User: The target is a bacterial DUF2147 domain-containing protein, possibly a single domain of it, and its site spans strands and neighboring loops.

Target: MRNFLTTIVLVLAVSLSAHAQSIVGKWKTIDDSTGKEKSIVEIYEKDGKYYGQVKKLLNPSKPNPKCDNCEGDEKGKPIEGLVIIKDLQKKGSEYTGGKITDPESGKQYKCTVKLNGKDKLDVRGYIGLSLIGRTQTWKKAD

Starting antibody Fv: VH: QITLKESGPTLVKPTQTLTLTCTVSGFSLTEYEVNWIRQPPGKALEWLGVIFESGRKFYNAAFMSRLTITKDNSKNQVVLTMNNMDPVDTATYYCARQGDGSFSLTIAYWGQGTLVTVSS VL: DIQMTQSPSSLSASVGDRVTITCKASQDVDWAFAWYQQKPGKAPKLLIYDASTRHTGVPDRFSGSGYGTDFTFTISSLQPEDIATYFCQQDYNAPLTFGQGTKLEIK

This is the structural model for those sequences.
């Protein structure tokens, strides 16, 4: 009877630990030039791909800023609620093949994402055919 | 304050190996890349290569056979090694970092540069 | 490699003049384009990145435009302190490549 209860507890603990290793959740972004928190982005999974939505702007320069320079049907939409990360696919420890939009410039970059420990997220953007680009580090929000 | 500073020899003889050290301050090498760029007198800038926060490296193919970039994150140092120097390699050598606020690899923070002369 | 052809190679203008420098990339670089100012004995200073975005602290008389292969840099009203060499650069693909420069002088 004691060994049966111990086995159940160990299995549950292992299962919970395995599910804690995901980019899904809320992340605080940092404005590198000021060092201030810029936004909260929620990463979620849909149909085997990963997306990031701006949930809140923390220090906007004006009330309710819009993506004036975005393309297509995103042009002129509020930045809060905008899906800025699209189509990431998990490949081992990295999430690749996605795109990220800068809502101020409307410019879209190729994107890779990787967990950095338990509470950080490395988001890498690049433009051309090479992986020469920039990494931003986001911090867990919750 | 973000700074980069190049140090090393200013005179090198043909065939010798050049070693330059970039010492950085105000940012972490675990978070940002460092580029090496040179400028021959009166000529255009030439990008030599980059070392990323991960330790991944990219070299300009024109220099790849004689170029090595390494770093020590704890010492805040990035090292350029260039073998078999020739008088055409005479240039000011810069280390530099990308700017803030976008994902572009646009270089905004430059060292003061160091002139390396290659002559007999 | 992506070649950057800059025009003109040198330019003389008066204080208050509008100055225009052009740069052509040998292949499409989208908007992955920057402009630098370099004074003698100094490192380059970033002015414009992403084709048209002014870097922090850059006066608004400096501007850039273009997409694809043809890019333009403009000083709307030339000031005495703008004496320098100006370079274009693409960061679309490695190796990063630079124009040969335009030397700007005041008459």
């Amino acid at each position: 009877m004691r060994n049966f209860l111990t086995t159940i507890v160990l299995v549950l603990a292992v299962s919970l630990s395995a599910h804690a290793q995901s980019i899904v959740g809320k992340w605080k972004t940092i404005d590198d030039s000021t060092g201030k928190e810029k936004s909260i982005v929620e990463i979620y999974e849909k149909d085997g791909k990963y997306y990031g939505q701006v949930k809140k702007l923390l220090n906007p320069s004006k009330p309710n800023p819009k993506c004036d320079n975005c393309e297509g049907d995103e042009k002129g939409k509020p930045i809060e609620g905008l899906v800025i990360i699209k189509d990431l696919q998990k490949k081992g420890s990295e999430y690749t093949g996605g795109k990220i939009t800068d809502p101020e410039s409307g410019k879209q970059y190729k994107c890779t994402v990787k967990l950095n420990g338990k509470d950080k997220l490395d988001v890498r953007g690049y433009i051309g055919l090479s992986l020469i680009g920039r990494t931003q580090t986001w911090k867990k929000a919750d | 304050q973000i700074t980069l500073k190049e140090s090393g020899p200013t005179l090198v003889k043909p065939t010798q190996t050049l070693t330059l050290t970039c010492t950085v301050s105000g940012f972490s090498l675990t978070e940002y890349e460092v580029n090496w760029i040179r400028q021959p007198p009166g000529k255009a800038l030439e990008w030599l290569g980059v070392i990323f926060e991960s330790g991944r490296k990219f070299y300009n193919a024109a220099f790849m056979s004689r170029l090595t970039i390494t770093k020590d994150n704890s010492k805040n140092q990035v090292v350029l090694t260039m073998n078999n120097m020739d008088p055409v390699d005479t240039a000011t050598y810069y280390c530099a970092r990308q700017g803030d606020g976008s994902f572009s690899l646009t270089i905004a923070y430059w060292g003061q540069g160091t002139l390396v002369t290659v002559s007999s | 490699d992506i070649q950057m052809t800059q025009s003109p190679s040198s330019l003389s203008a008066s204080v208050g003049d509008r100055v225009t420098i052009t740069c052509k990339a040998s292949q499409d670089v989208d908007w992955a384009f920057a402009w630098y100012q370099q004074k003698p004995g100094k490192a380059p200073k970033l002015l414009i990145y992403d084709a048209s975005t002014r870097h922090t602290g850059v006066p608004d008389r400096f501007s850039g435009s273009g997409y694809g292969t043809d890019f333009t840099f403009t000083i709307s009203s030339l000031q005495p302190e703008d004496i320098a060499t100006y370079f274009c650069q693409q960061d679309y693909n490695a190796p990063l490549t630079f124009g040969q420069g335009t030397k700007l002088e005041i008459k």

How should I read the variants?

Reply: All structures and effects on binding come from computational prediction, not laboratory measurement. Numbering is sequential along each chain. Antibody residues are marked VH or VL, and the rest are the target's.

User: VH S102 in CDR-H3 hydrogen-bonds to R134 through its backbone. What does VH S102P do?

Reply: Predicted binding is essentially unchanged, so serine stays. Proline loses that bond and rests against D102, perhaps an even trade.

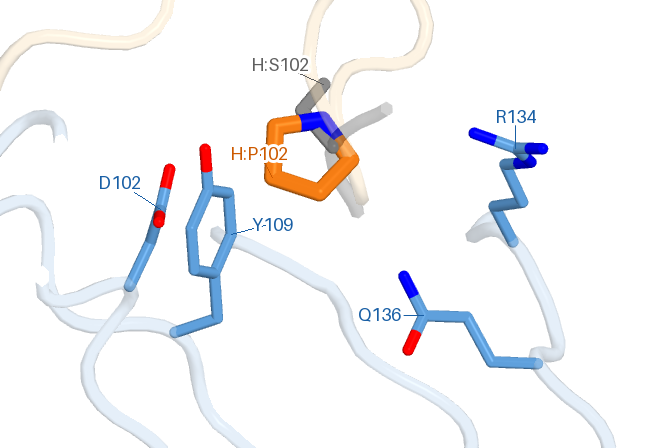
VH S102P, with the old side chain gray, the new one orange, and target D102, Y109, R134 and Q136 blue. In every panel, a dashed line is a polar contact in that particular model; the text counts only contacts that most of the models share.

User: VL L96 in CDR-L3 makes no lasting target contact. What about VL L96Y?

Reply: It is predicted to be beneficial and is carried forward. Tyrosine reaches I132, and VL N93 gains a bond to the L129 backbone. The larger side chain probably fills space beside this hydrophobic loop.

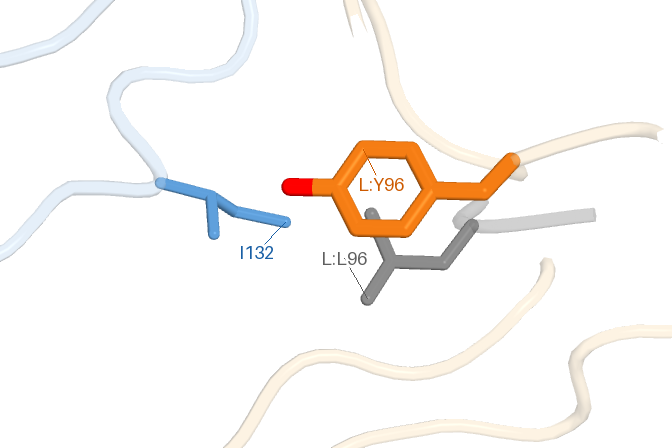
VL L96Y beside target I132.

User: VH Y32 lies against R134, and VH L105 against I132, G133 and R134. How do VH Y32F and VH L105I fare together?

Reply: The pair is predicted to be neutral and is not kept. Phenylalanine only grazes R134, and isoleucine retains just G133. The contacts don't explain why these losses are tolerated.

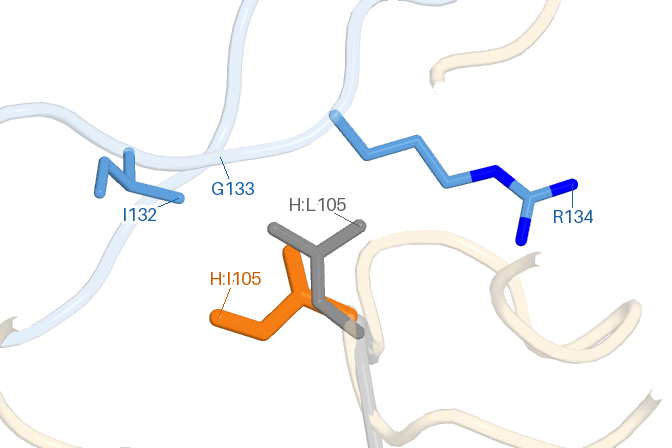
VH L105I with target I132, G133 and R134.

User: VL N93 touches G128 and bonds to the backbone of L129 and S130. And VL N93D?

Reply: This variant is predicted to bind more weakly, so asparagine stays. Aspartate keeps only the S130 bond, possibly because its side chain cannot donate a hydrogen bond as the amide can.

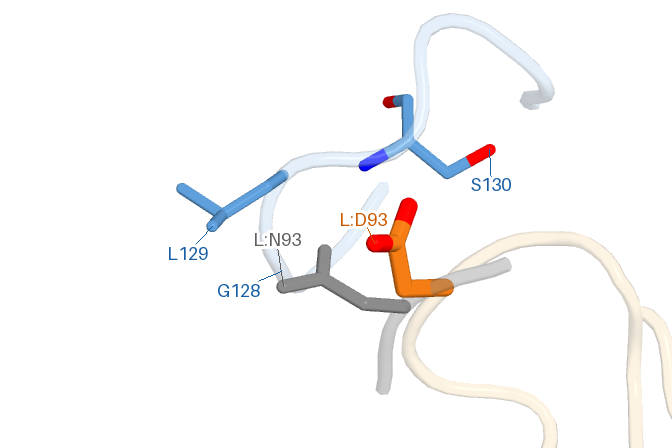
VL N93D with target G128, L129 and S130.

User: VL W31 in CDR-L1 covers K107, Y109 and I127. What happens with VL W31I?

Reply: Predicted binding is greatly reduced, and tryptophan stays. No reliable bound arrangement emerges, so new contacts cannot be described. Isoleucine is probably too small to replace the broad ring.

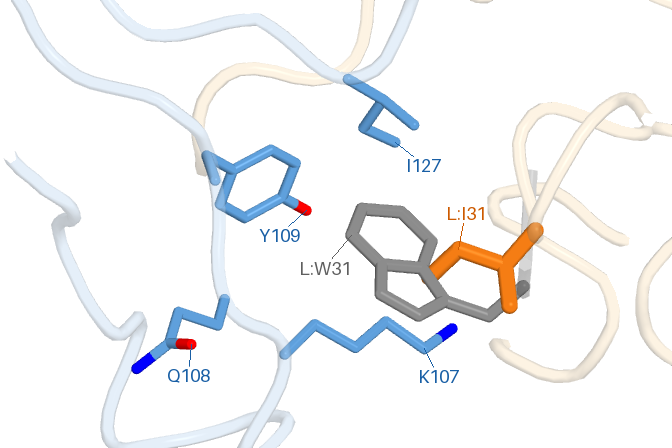
VL W31I with target K107, Q108, Y109 and I127.

User: With VL Y96 present, VH S102 bonds to both D102 and R134. What does VH S102P do here?

Reply: It is predicted to be advantageous and joins the best design so far. Proline sits against D102 without either bond, while VH E33 gains a salt bridge to R134 and VH Y32 a hydrogen bond to D32. Proline may stiffen CDR-H3 usefully, though its earlier neutral result suggests that this depends on the surrounding design.

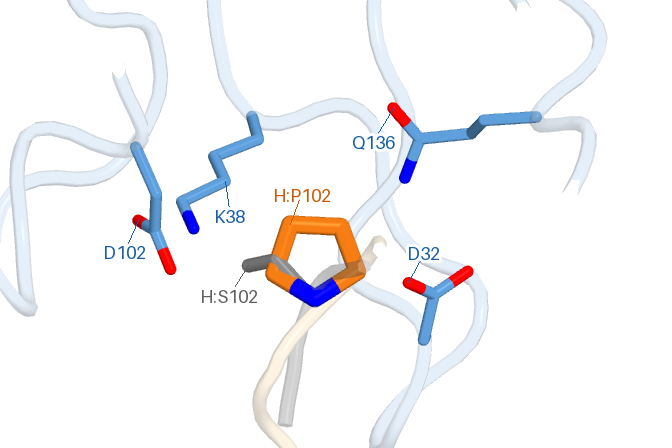
VH S102P with target D32, K38, D102 and Q136.

User: In CDR-H2, VH R56 sits near the similarly charged R124, and VH F58 touches I132. What about VH R56G with VH F58S?

Reply: Together they are predicted to be severely damaging, and both are dropped. Neither new residue holds a target contact. Uncovering I132 or loosening the loop may outweigh any relief from repulsion, but the two mutations' effects cannot be separated.

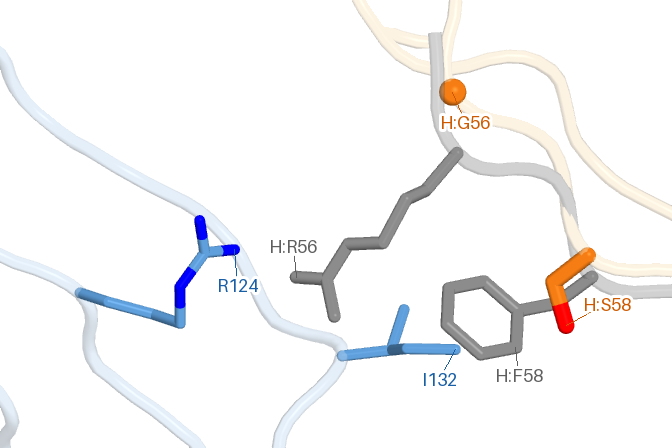
VH R56G and VH F58S with target R124 and I132.

User: VH Q98 in CDR-H3 touches R134 and hydrogen-bonds to it. How does VH Q98V compare?

Reply: Predicted binding is improved, so valine is kept. It touches R134 without the bond, while the backbones of VH G101 and VH P102 gain bonds to R134 and Q136, respectively. A compact side chain may let the loop settle closer.

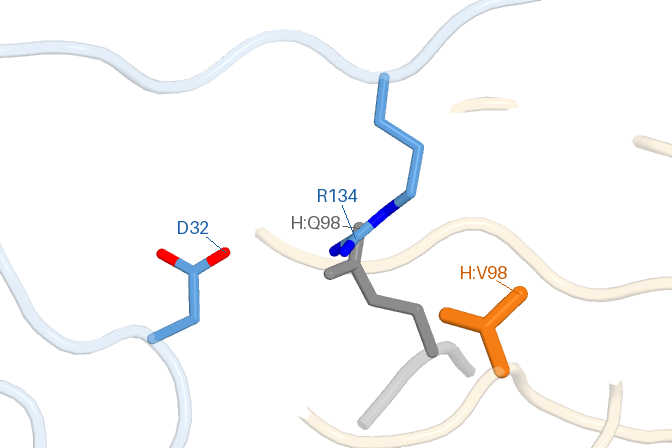
VH Q98V with target D32 and R134.

User: VH S104 grazes Y109 and R134, and VL W31 still covers K107, Y109 and I127. What of VH S104A plus VL W31F?

Reply: The variant is predicted to bind much more weakly and is set aside. Alanine grazes R134, and phenylalanine meets the same three residues as tryptophan. A need for the larger ring would fit VL W31I too, but the serine mutation may contribute.

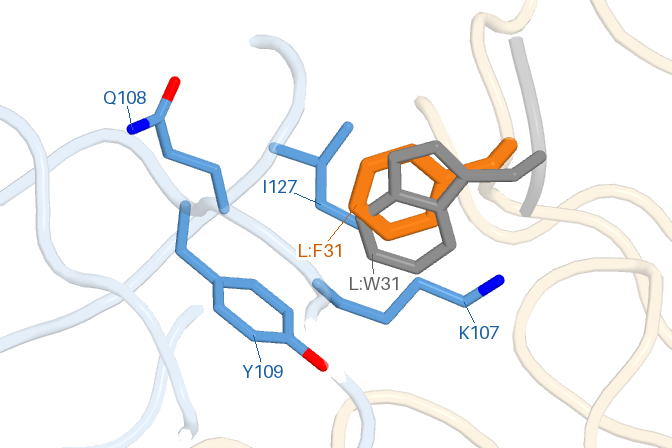
VL W31F with target K107, Q108, Y109 and I127.

User: VH E33 in CDR-H1 has that salt bridge to R134. What follows from VH E33N?

Reply: It is predicted to be tolerated, without gain, so glutamate stays. Asparagine hardly reaches R134, but the VH G99 backbone picks up a bond to it, which may compensate.

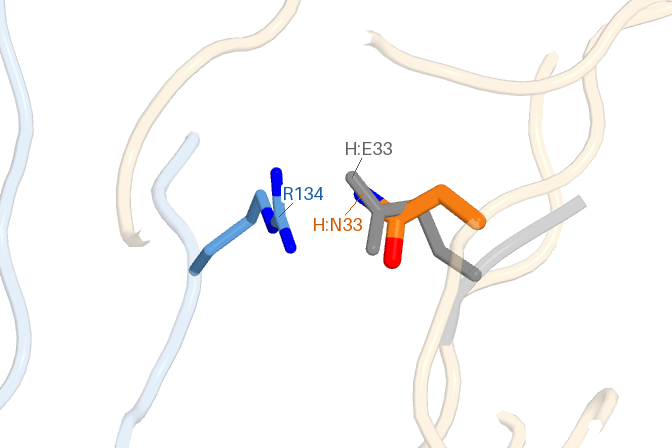
VH E33N beside target R134.

User: VL A94 lightly brushes S130 and I132. And VL A94I?

Reply: The mutation is predicted to be deleterious and is not adopted. Isoleucine presses against I132, but VL N93 loses its bond to L129. The added bulk may displace CDR-L3.

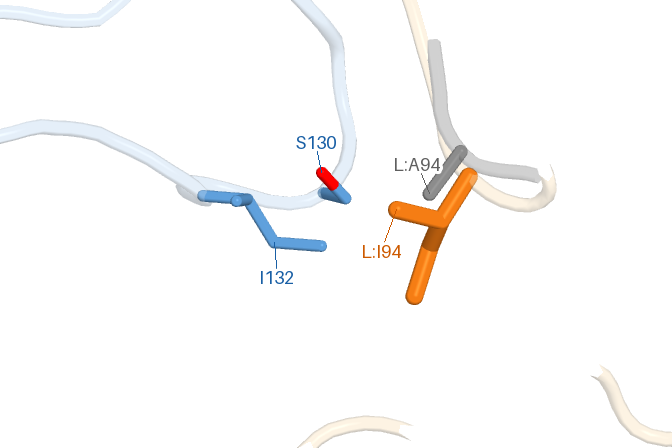
VL A94I with target S130 and I132.

User: VH F52 rests on I132, G133 and R134, while VL D91 skims I127. What do VH F52E and VL D91Y do?

Reply: This variant is predicted to bind more tightly and becomes the best design so far. Glutamate forms a salt bridge with R124 and bonds to the G133 backbone. Tyrosine lies against I127, and VH W47 and VH V50 meet I132. Both charge pairing and hydrophobic burial plausibly help, though neither mutation is assessed alone.

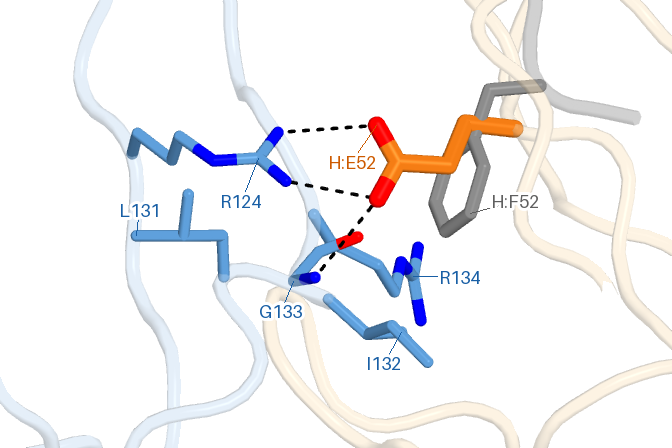
VH F52E with target R124, L131, I132, G133 and R134.

User: VH E31 touches the likewise negative D32, and VH E33 now only skims I132, G133 and R134. What about VH E31K with VH E33L?

Reply: Predicted binding is improved, and both are carried forward. Lysine touches D32 and bonds to R134 through its backbone, while leucine lies along R134. Removing repulsion near D32 may help, as may leucine's packing, but their shares are unknown.

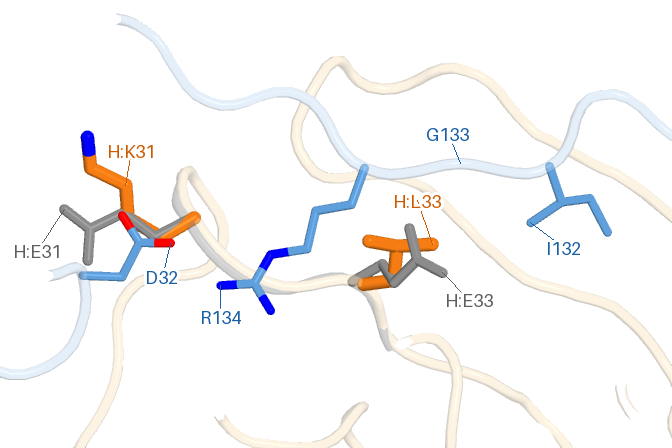
VH E31K and VH E33L with target D32, I132, G133 and R134.

User: VH E53 contacts R134 and T135, bonding to the latter's backbone and side chain. How does VH E53Q fare?

Reply: It is predicted to be neutral, so glutamate stays. Glutamine still touches T135 and bonds to its backbone, suggesting that the charge and side-chain bond add little.

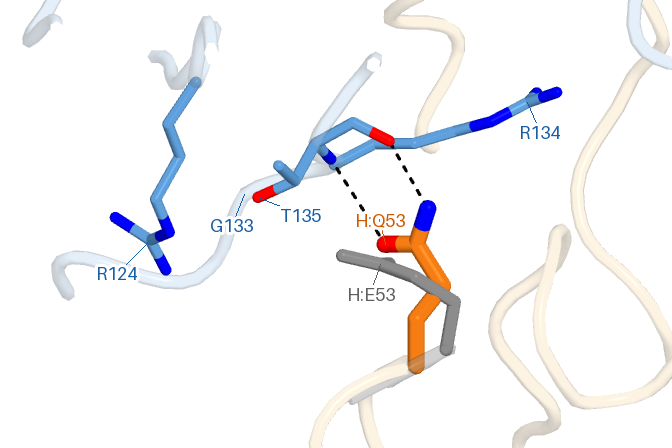
VH E53Q with target R124, G133, R134 and T135.

User: Which design is best overall?

Reply: It combines VH E31K, E33L, F52E, Q98V and S102P with VL D91Y and L96Y, and is predicted to bind far more tightly than the start.

Its sequence: VH: QITLKESGPTLVKPTQTLTLTCTVSGFSLTKYLVNWIRQPPGKALEWLGVIEESGRKFYNAAFMSRLTITKDNSKNQVVLTMNNMDPVDTATYYCARVGDGPFSLTIAYWGQGTLVTVSS VL: DIQMTQSPSSLSASVGDRVTITCKASQDVDWAFAWYQQKPGKAPKLLIYDASTRHTGVPDRFSGSGYGTDFTFTISSLQPEDIATYFCQQYYNAPYTFGQGTKLEIK

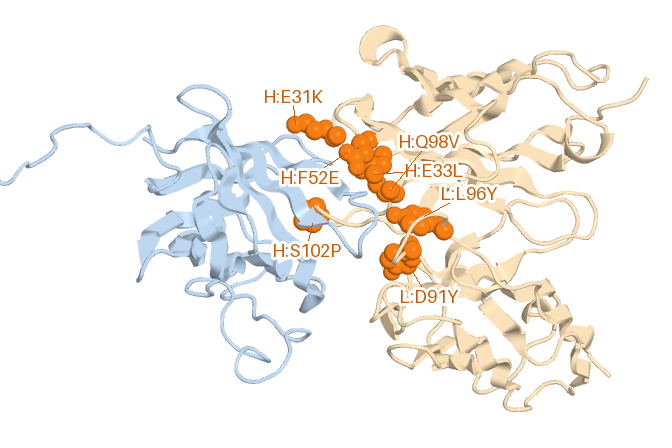
The final complex, with the target pale blue, the binder pale orange and mutated side chains as orange spheres.

User: What does this target want from a binder?

Reply: The predictions favor aromatic cover over the target's hydrophobic loop: VL Y96 and VH F58 on I132, VL Y91 on I127, and VL W31 spanning I127, Y109 and K107. VH F103, never varied, lies across the neighboring strands.

Around R134, they favor backbone hydrogen bonds from a CDR-H3 containing compact VH V98 and rigid VH P102, while a salt bridge there appears dispensable. The preferred polar arrangement has acidic VH E52 facing R124, VH K31 beside D32, and the VL N93 amide against the loop backbone.

They argue against shrinking VL W31, stripping VH R56 and VH F58 together, making VL N93 acidic, or putting a bulky branched residue in place of VL A94.